# Fitting a minibinder to a tail fiber assembly protein

The surface this binder covers is an exposed strand edge, with hydrophobic side chains along it and acidic loops on either side. It belongs to a tail fiber assembly protein from Enterobacterales. The 68-residue minibinder pairs its first strand with that edge and lays its first helix alongside. Every structure here, and every gain, loss or tie, is computed rather than measured.

Target sequence: MNDVYAVVDNNVVINVIIWDGISEWKPEAGNLVPLNGDAGIGWSYSDGVFTAPPPPERSHNALVAEAELQKSALLTVANNAIAPLQDAVDLEMATDDEQTLLLAWKKYRVLLNRVDTSAAPEIEWPTQPGERAS

Starting binder sequence: PFPYELRARRQTPRARRLARMLARALMRLHRAERDGDDDAAERLRAFIPPFMDYLYANFGIYARPLHQ

This is the structural model for those sequences.
């Protein structure tokens, strides 16, 4: 069962909706197409294929704002990963692997806080624990 | 109540992936309620509002009911 649909009008995605496929509803314009990939509003659709539009040019301020949002999202992931590991350490219930992972996440969080978003788009993001190819 | 309009302030692959996670969560809640799976429904009702707040605040992602 598909969750997300594109509304396609004149071969352009004009809306993205969440629909169960059963509820009685019809878009004002366009036709519904299941959306299982990365396509979104502004993409072209023809013959079952979504095609990305050319990227827009971005101002420095817009790139900095985007980097700030990314930094904030990554800090939230790090905090959520650290909390249960810290609890396990605090209760003396942590395994050796959990202690090692906690230290890796804390190091990641330290490096992430140091990221200078004003250097966007040339930012070196630290690697999250578990994402490195070994 | 379906359908929902799914939006993001930026049209990046990351934002679209996060938006799809929200869509899946909403659909899973709908199915849990239809199937009478009260434990799953309760967990999803607790999870979805703070997840939606986080997505809106950090990515401008939201789902809005379409008008009848």
């Amino acid at each position: 069962m598909n969750d997300v649909y594109a509304v396609v009008d004149n071969n352009v995605v004009i809306n993205v909706i969440i629909w169960d496929g059963i509820s009685e509803w019809k878009p004002e314009a366009g036709n519904l197409v299941p959306l299982n990939g990365d396509a979104g509003i502004g993409w072209s659709y023809s013959d079952g294929v979504f095609t990305a539009p050319p990227p827009p040019e971005r101002s420095h301020n817009a790139l900095v704002a985007e980097a700030e949002l990314q930094k904030s999202a990554l800090l939230t992931v790090a905090n959520n990963a650290i909390a249960p590991l810290q609890d396990a350490v605090d209760l003396e219930m942590a395994t050796d692997d959990e202690q090692t992972l906690l230290l890796a996440w804390k190091k990641y969080r330290v490096l992430l806080n140091r990221v200078d978003t004003s250097a966007a788009p040339e930012i070196e993001w630290p690697t999250q624990p578990g994402e490195r190819a070994s | 109540p379906f359908p929902y309009e799914l939006r993001a302030r930026r049209q990046t692959p990351r934002a679209r992936r996060l938006a799809r996670m929200l869509a899946r969560a909403l659909m899973r809640l709908h199915r849990a309620e239809r199937d009478g799976d009260d434990d799953a429904a309760e967990r999803l009702r607790a999870f979805i509002p703070p997840f939606m707040d986080y997505l809106y605040a950090n990515f401008g992602i939201y789902a809005r009911p379409l008008h009848q």

Each trial alters the working design, meaning the best design so far, and is compared with it.

## Trial 1

Problem: The binder's Met27 rests against target Asp3 and Asp20, its Tyr54 meets target Thr76, and its Arg34 has no lasting contact. What do M27F, R34Q and Y54F do?

Solution: Predicted binding is about unchanged, and the starting design stays. The variant has no reliable modelled placement, so the tie says little about whether these side chains fit.

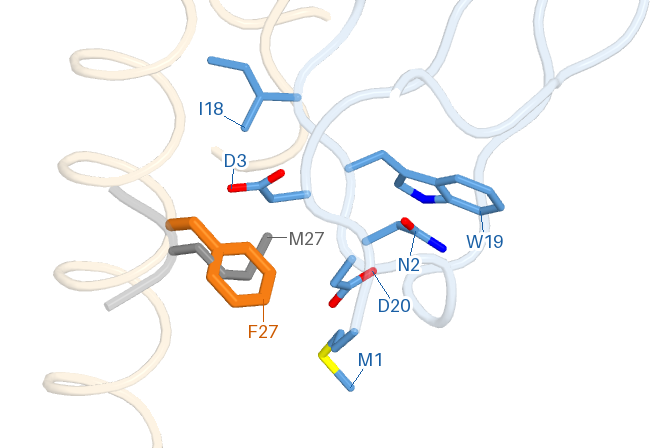
M27F near target Asp3, Ile18 and Asp20, with the old side chain gray, the new one orange and target residues blue. Here and below, any dashes link polar atoms that lie close in one sampled model; the description keeps to bonds found in a majority of the models.

## Trial 2

Problem: Pro3, in the binder's first strand, lies against target Trp19 and Trp25. How does P3V fare?

Solution: Predicted binding is greatly improved, and P3V enters the working design. Valine touches the same tryptophans, while binder Phe2 gains a backbone hydrogen bond to target Asp20. Valine suits a strand better than proline, which probably helps the pairing.

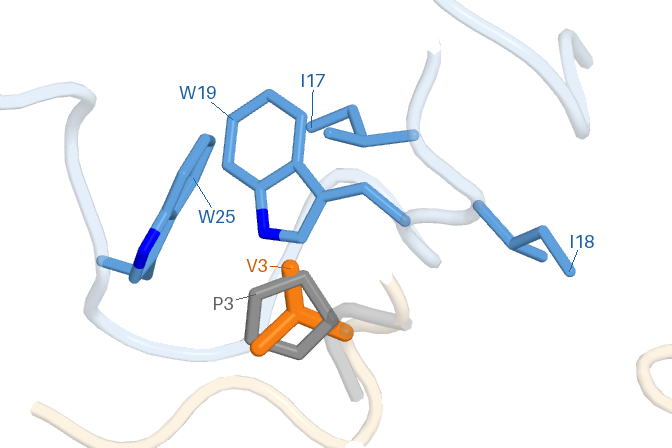
P3V beside target Trp19 and Trp25.

## Trial 3

Problem: Binder Ala8 and Arg10 lack stable target contacts, while Met27 meets target Asp3 and Asp20. What follows from A8Q, R10D and M27I?

Solution: The set is expected to reduce affinity and is dropped. The binder shifts, its Ile27 touches target Asp3 and Ile18, and its Arg16 and Arg31 lose their salt bridges. Added negative charge may also suit this acidic target poorly, but no single mutation can be blamed.

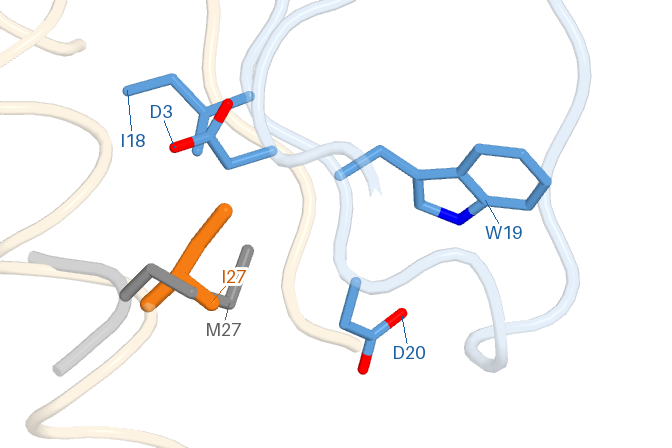
M27I among target Asp3, Ile18 and Asp20.

## Trial 4

Problem: Ala63, in the binder's second strand, only grazes target Ile18. What happens with A63F?

Solution: Predicted binding is sharply reduced, so alanine stays. The ring reaches target Ile18, but the binder moves and its Leu6 loses contact with that residue. The bulk probably disrupts the existing packing.

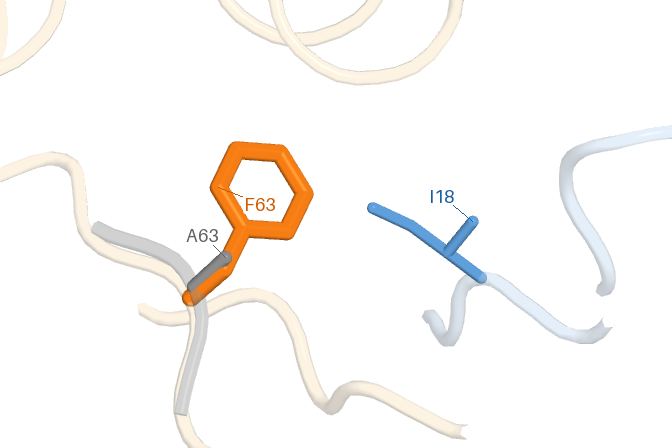
A63F at target Ile18, with the old binder overlaid on the new pose.

## Trial 5

Problem: Binder Leu6 pairs its backbone with target Val16 and packs against Val16 and Ile18. What is the effect of L6I?

Solution: This mutation is expected to reduce affinity and is set aside. Isoleucine retains the backbone bond and the Ile18 contact but stops packing against Val16. Branching closer to the backbone seems to fit this spot less well.

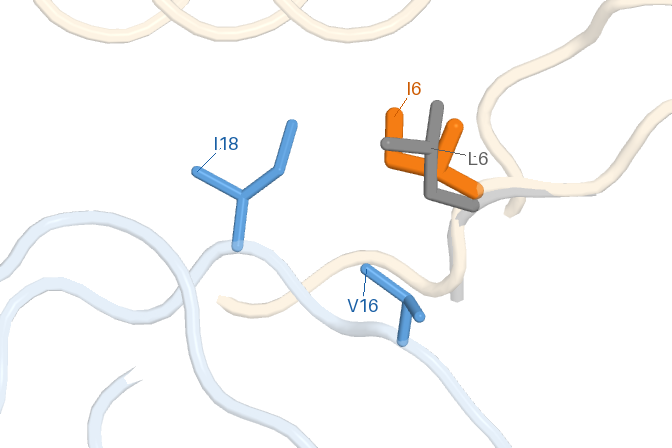
L6I at target Val16 and Ile18, with the old binder overlaid on the new pose.

## Trial 6

Problem: Binder Phe2 sits against target Ile18 and Asp20, and its backbone hydrogen-bonds to Asp20 and Ser23. How does F2Q compare?

Solution: Predicted binding is much reduced, and Phe2 remains. Glutamine only skims target Ile18 and Trp19, and the binder shifts. The ring likely helps seat this end of the strand.

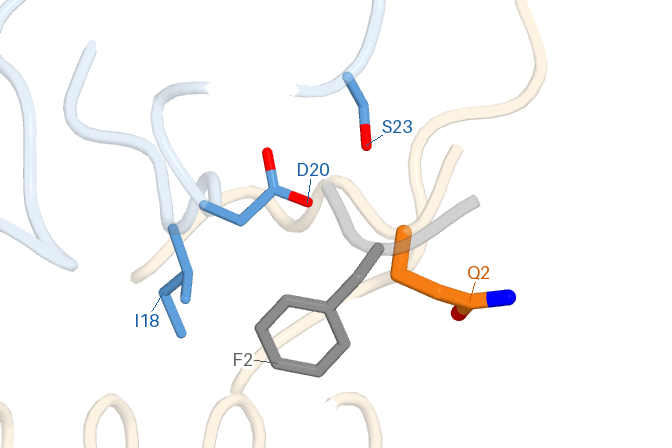
F2Q near target Ile18, Asp20 and Ser23.

## Trial 7

Problem: On the binder's first helix, Arg20 bonds to the backbone of target Gly37 and forms a salt bridge with Asp38. Binder Leu26 brushes target Ile18, and Met27 meets target Asp3 and Asp20. What do R20N, L26W and M27Y do?

Solution: They are expected to reduce affinity greatly and are discarded. No dependable pose emerges. Losing the salt bridge and crowding in two large rings are both plausible causes.

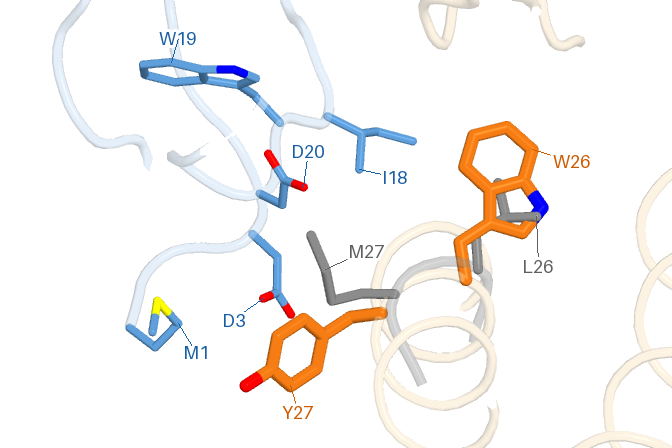
M27Y and L26W near target Asp3, Ile18 and Asp20, with the variant overlaid on the earlier pose.

## Trial 8

Problem: Binder Tyr4 pairs with and rests on target Ile18, which binder Ala63 grazes. Binder Arg16 forms a salt bridge with target Asp38 and touches Ala39 and Trp43. What comes of Y4W, R16F and A63V?

Solution: Predicted binding is improved, and all three join the working design. Trp4 and Val63 keep their predecessors' contacts. Phe16 covers target Asp38, Ala39, Gly40 and Trp43, while binder Gln11 gains hydrogen bonds to target Trp43 and the Ile41 backbone. Aromatic packing may suit this patch better than a charge, though the mutations are not tested separately.

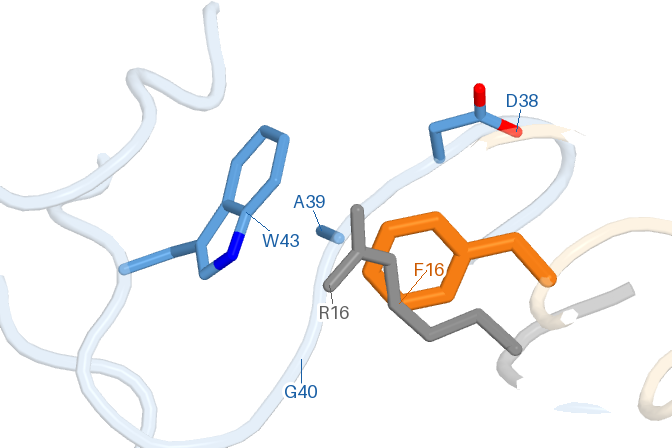
R16F at target Asp38, Ala39, Gly40 and Trp43.

## Trial 9

Problem: Binder Arg7 hydrogen-bonds to target Asn15 and lies on Ile41. Binder Arg31 forms a salt bridge with target Asp3, and Arg34 just reaches target Ile22. How do R7Q, R31N and R34F fare?

Solution: Predicted binding is reduced, so the arginines stay. Gln7 keeps only glancing contacts, and the other two have no steady ones. Removing three positive charges beside an acidic surface probably contributes.

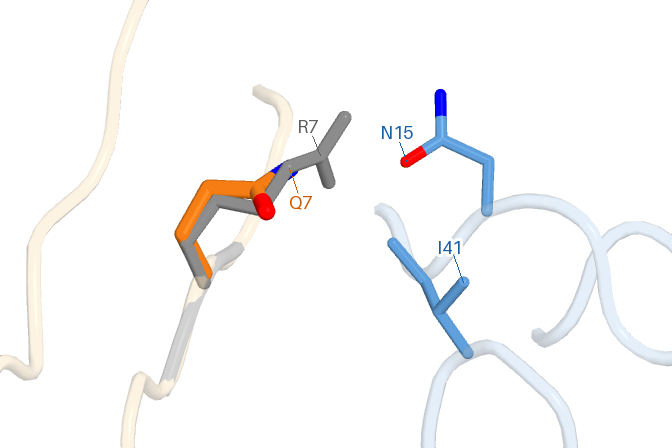
R7Q at target Asn15 and Ile41, with the old binder overlaid on the new pose.

## Trial 10

Problem: Binder Met27 still touches target Asp3 and Asp20, while Ala57, in the binder's second helix, has no regular partner. What do M27N and A57I do?

Solution: Predicted binding is essentially unchanged, and neither is kept. Asn27 hydrogen-bonds to target Asp3 and the Trp19 backbone, while Ile57 adds no contact. Binder Phe2 loses contacts, which may offset the new bonds.

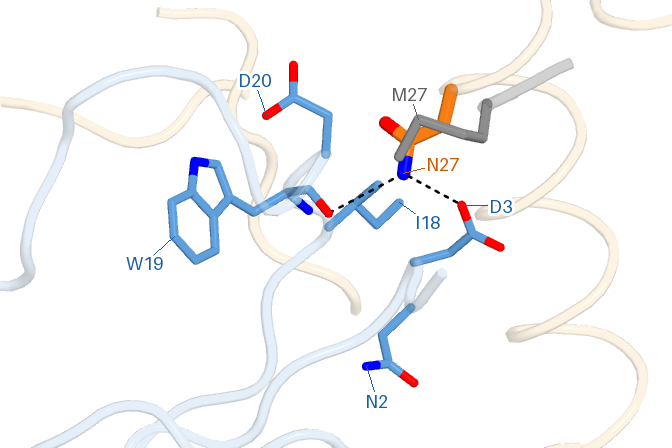
M27N among target Asp3, Trp19 and Asp20.

## Trial 11

Problem: With binder Met27 against those same target aspartates, what does M27N do alone?

Solution: It is expected to reduce affinity greatly and is not adopted. The binder shifts, and Asn27 bonds to target Asn2 instead. The contacts do not explain why omitting A57I matters so much.

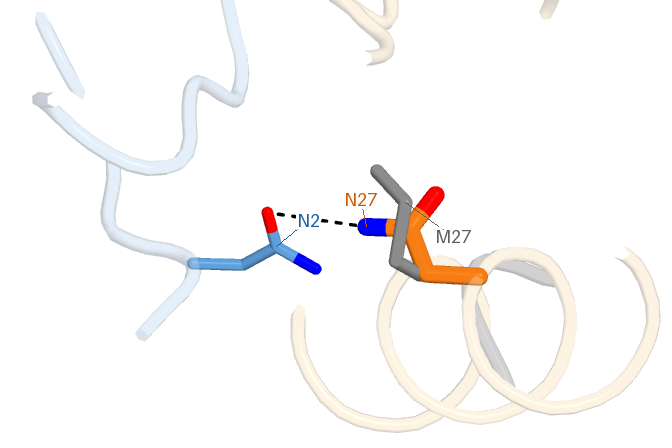
M27N at target Asn2, with the old binder overlaid on the new pose.

## Trial 12

Problem: Binder Arg31 makes a salt bridge with target Asp3. What follows from R31H?

Solution: Predicted binding stays about level, and the working design stands. Histidine makes no lasting target contact, suggesting that this salt bridge contributes little.

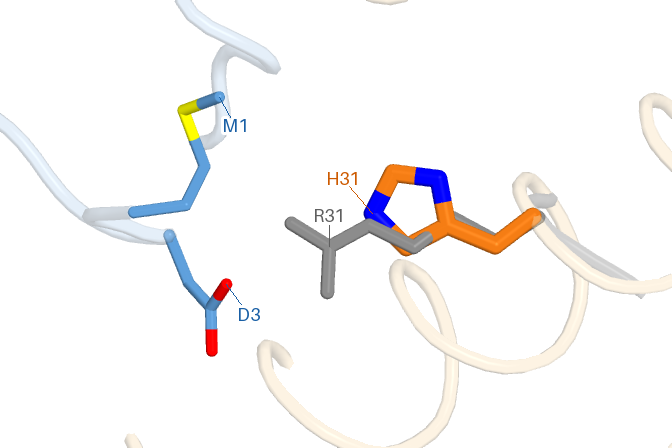
R31H near target Met1 and Asp3.

## Trial 13

Problem: Binder Glu5 hydrogen-bonds to target Asn15, binder Phe16 covers the patch by target Trp43, and binder Ala23 sits on target Ile18. What happens with E5F, F16D and A23E?

Solution: Predicted binding is greatly reduced, and the set is rejected. The variant cannot be placed with confidence. A carboxylate near target Asp38, another against hydrophobic Ile18, and the loss of the Asn15 bond could each be costly.

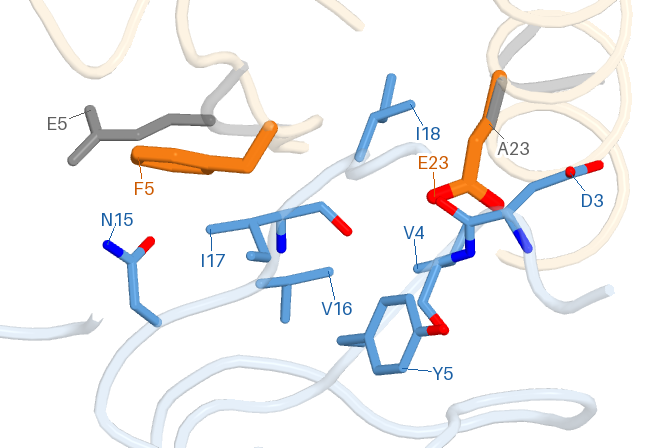
E5F and A23E near target Asn15 and Ile18, with the variant overlaid on the earlier pose.

## Trial 14

Problem: Binder Ala8 has no stable target contact, and binder Met27 lies against target Asp3 and Asp20. How do A8F and M27N fare together?

Solution: The pair is expected to enhance affinity and enters the working design. Asn27 hydrogen-bonds to target Asp3 and the Trp19 backbone while touching Asp20. Phe8 has no steady contact. Since M27N alone fares badly, A8F appears to matter, perhaps by steadying the binder, but the contacts do not show how.

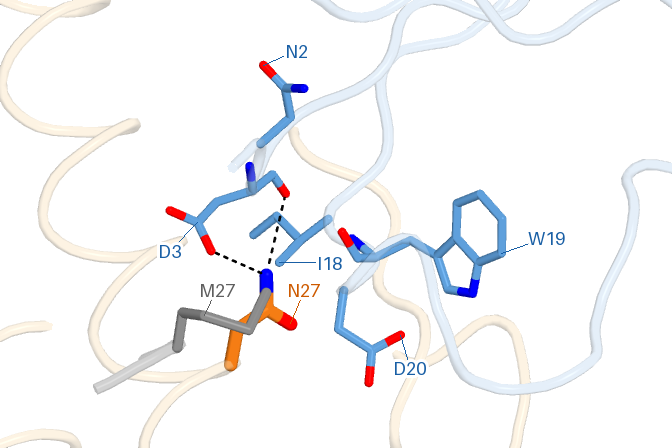
M27N beside target Asp3, Trp19 and Asp20.

## Trial 15

Problem: Binder Val3 touches target Ile17, Trp19 and Trp25. Binder Phe16 meets target Asp38, Ala39 and Trp43, and binder Leu26 skims target Ile18. What do V3S, F16Y and L26Y do?

Solution: Predicted binding is strongly reduced, and none is retained. There is no trustworthy pose to inspect. Serine may give up hydrophobic packing, and either tyrosine may crowd the interface.

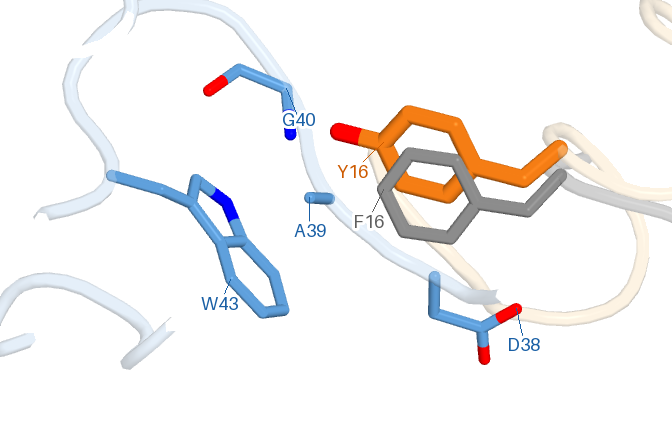
F16Y near target Asp38 and Trp43, with the variant overlaid on the earlier pose.

## Trial 16

Problem: Ala23, within the binder's first helix, nestles against target Asp3 and Ile18. What is the effect of A23P?

Solution: The mutation is expected to reduce affinity, so alanine stays. The binder shifts and Pro23 meets target Asn2 and Ile18. Binder Arg20 loses its salt bridge, and Asn27 loses both hydrogen bonds. Proline probably distorts the helix that positions them.

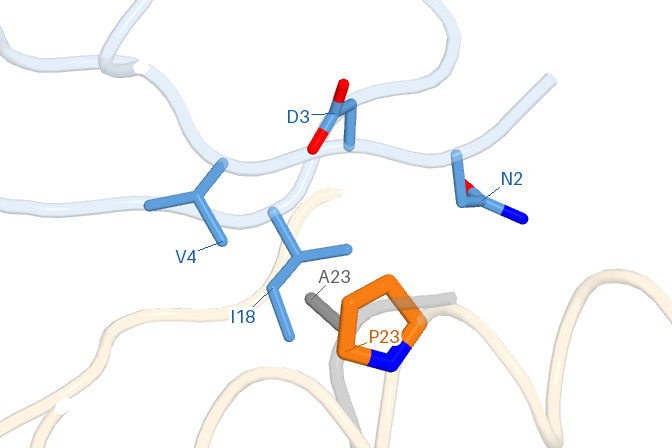
A23P among target Asn2, Asp3, Val4 and Ile18.

## What this target wants

The best design comes from trial 14 and carries P3V, Y4W, A8F, R16F, M27N and A63V. Its predicted binding is greatly improved over the start, and its interface is modelled with confidence.

Final binder sequence: PFVWELRFRRQTPRAFRLARMLARALNRLHRAERDGDDDAAERLRAFIPPFMDYLYANFGIYVRPLHQ

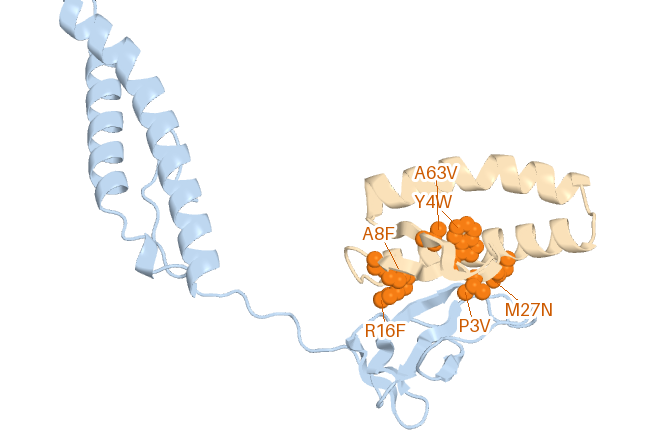
The final complex, with the target pale blue, the binder pale orange and side chains that differ from the start as orange spheres.

The predictions favor a binder strand whose positions 4 and 6 pair with the backbone of target Ile18 and Val16. Along it they favor phenylalanine at 2, valine at 3 against the target's tryptophans, an aromatic residue at 4, and leucine over isoleucine at 6. Binder Glu5 and Arg7 supply hydrogen bonds to target Asn15.

On the binder's helix, the favored arrangement has phenylalanine at 16 against target Trp43, arginine at 20 by target Asp38, and a small alanine at 23 over target Ile18, though much of this evidence comes from grouped mutations. Asparagine at 27 suits the polar site by target Asp3, but brings a predicted gain only alongside binder Phe8.

The predictions argue against a large ring at binder position 63, glutamine at 2 and proline at 23. More tentatively, they disfavor stripping away several arginines or adding acidic side chains opposite this already acidic surface.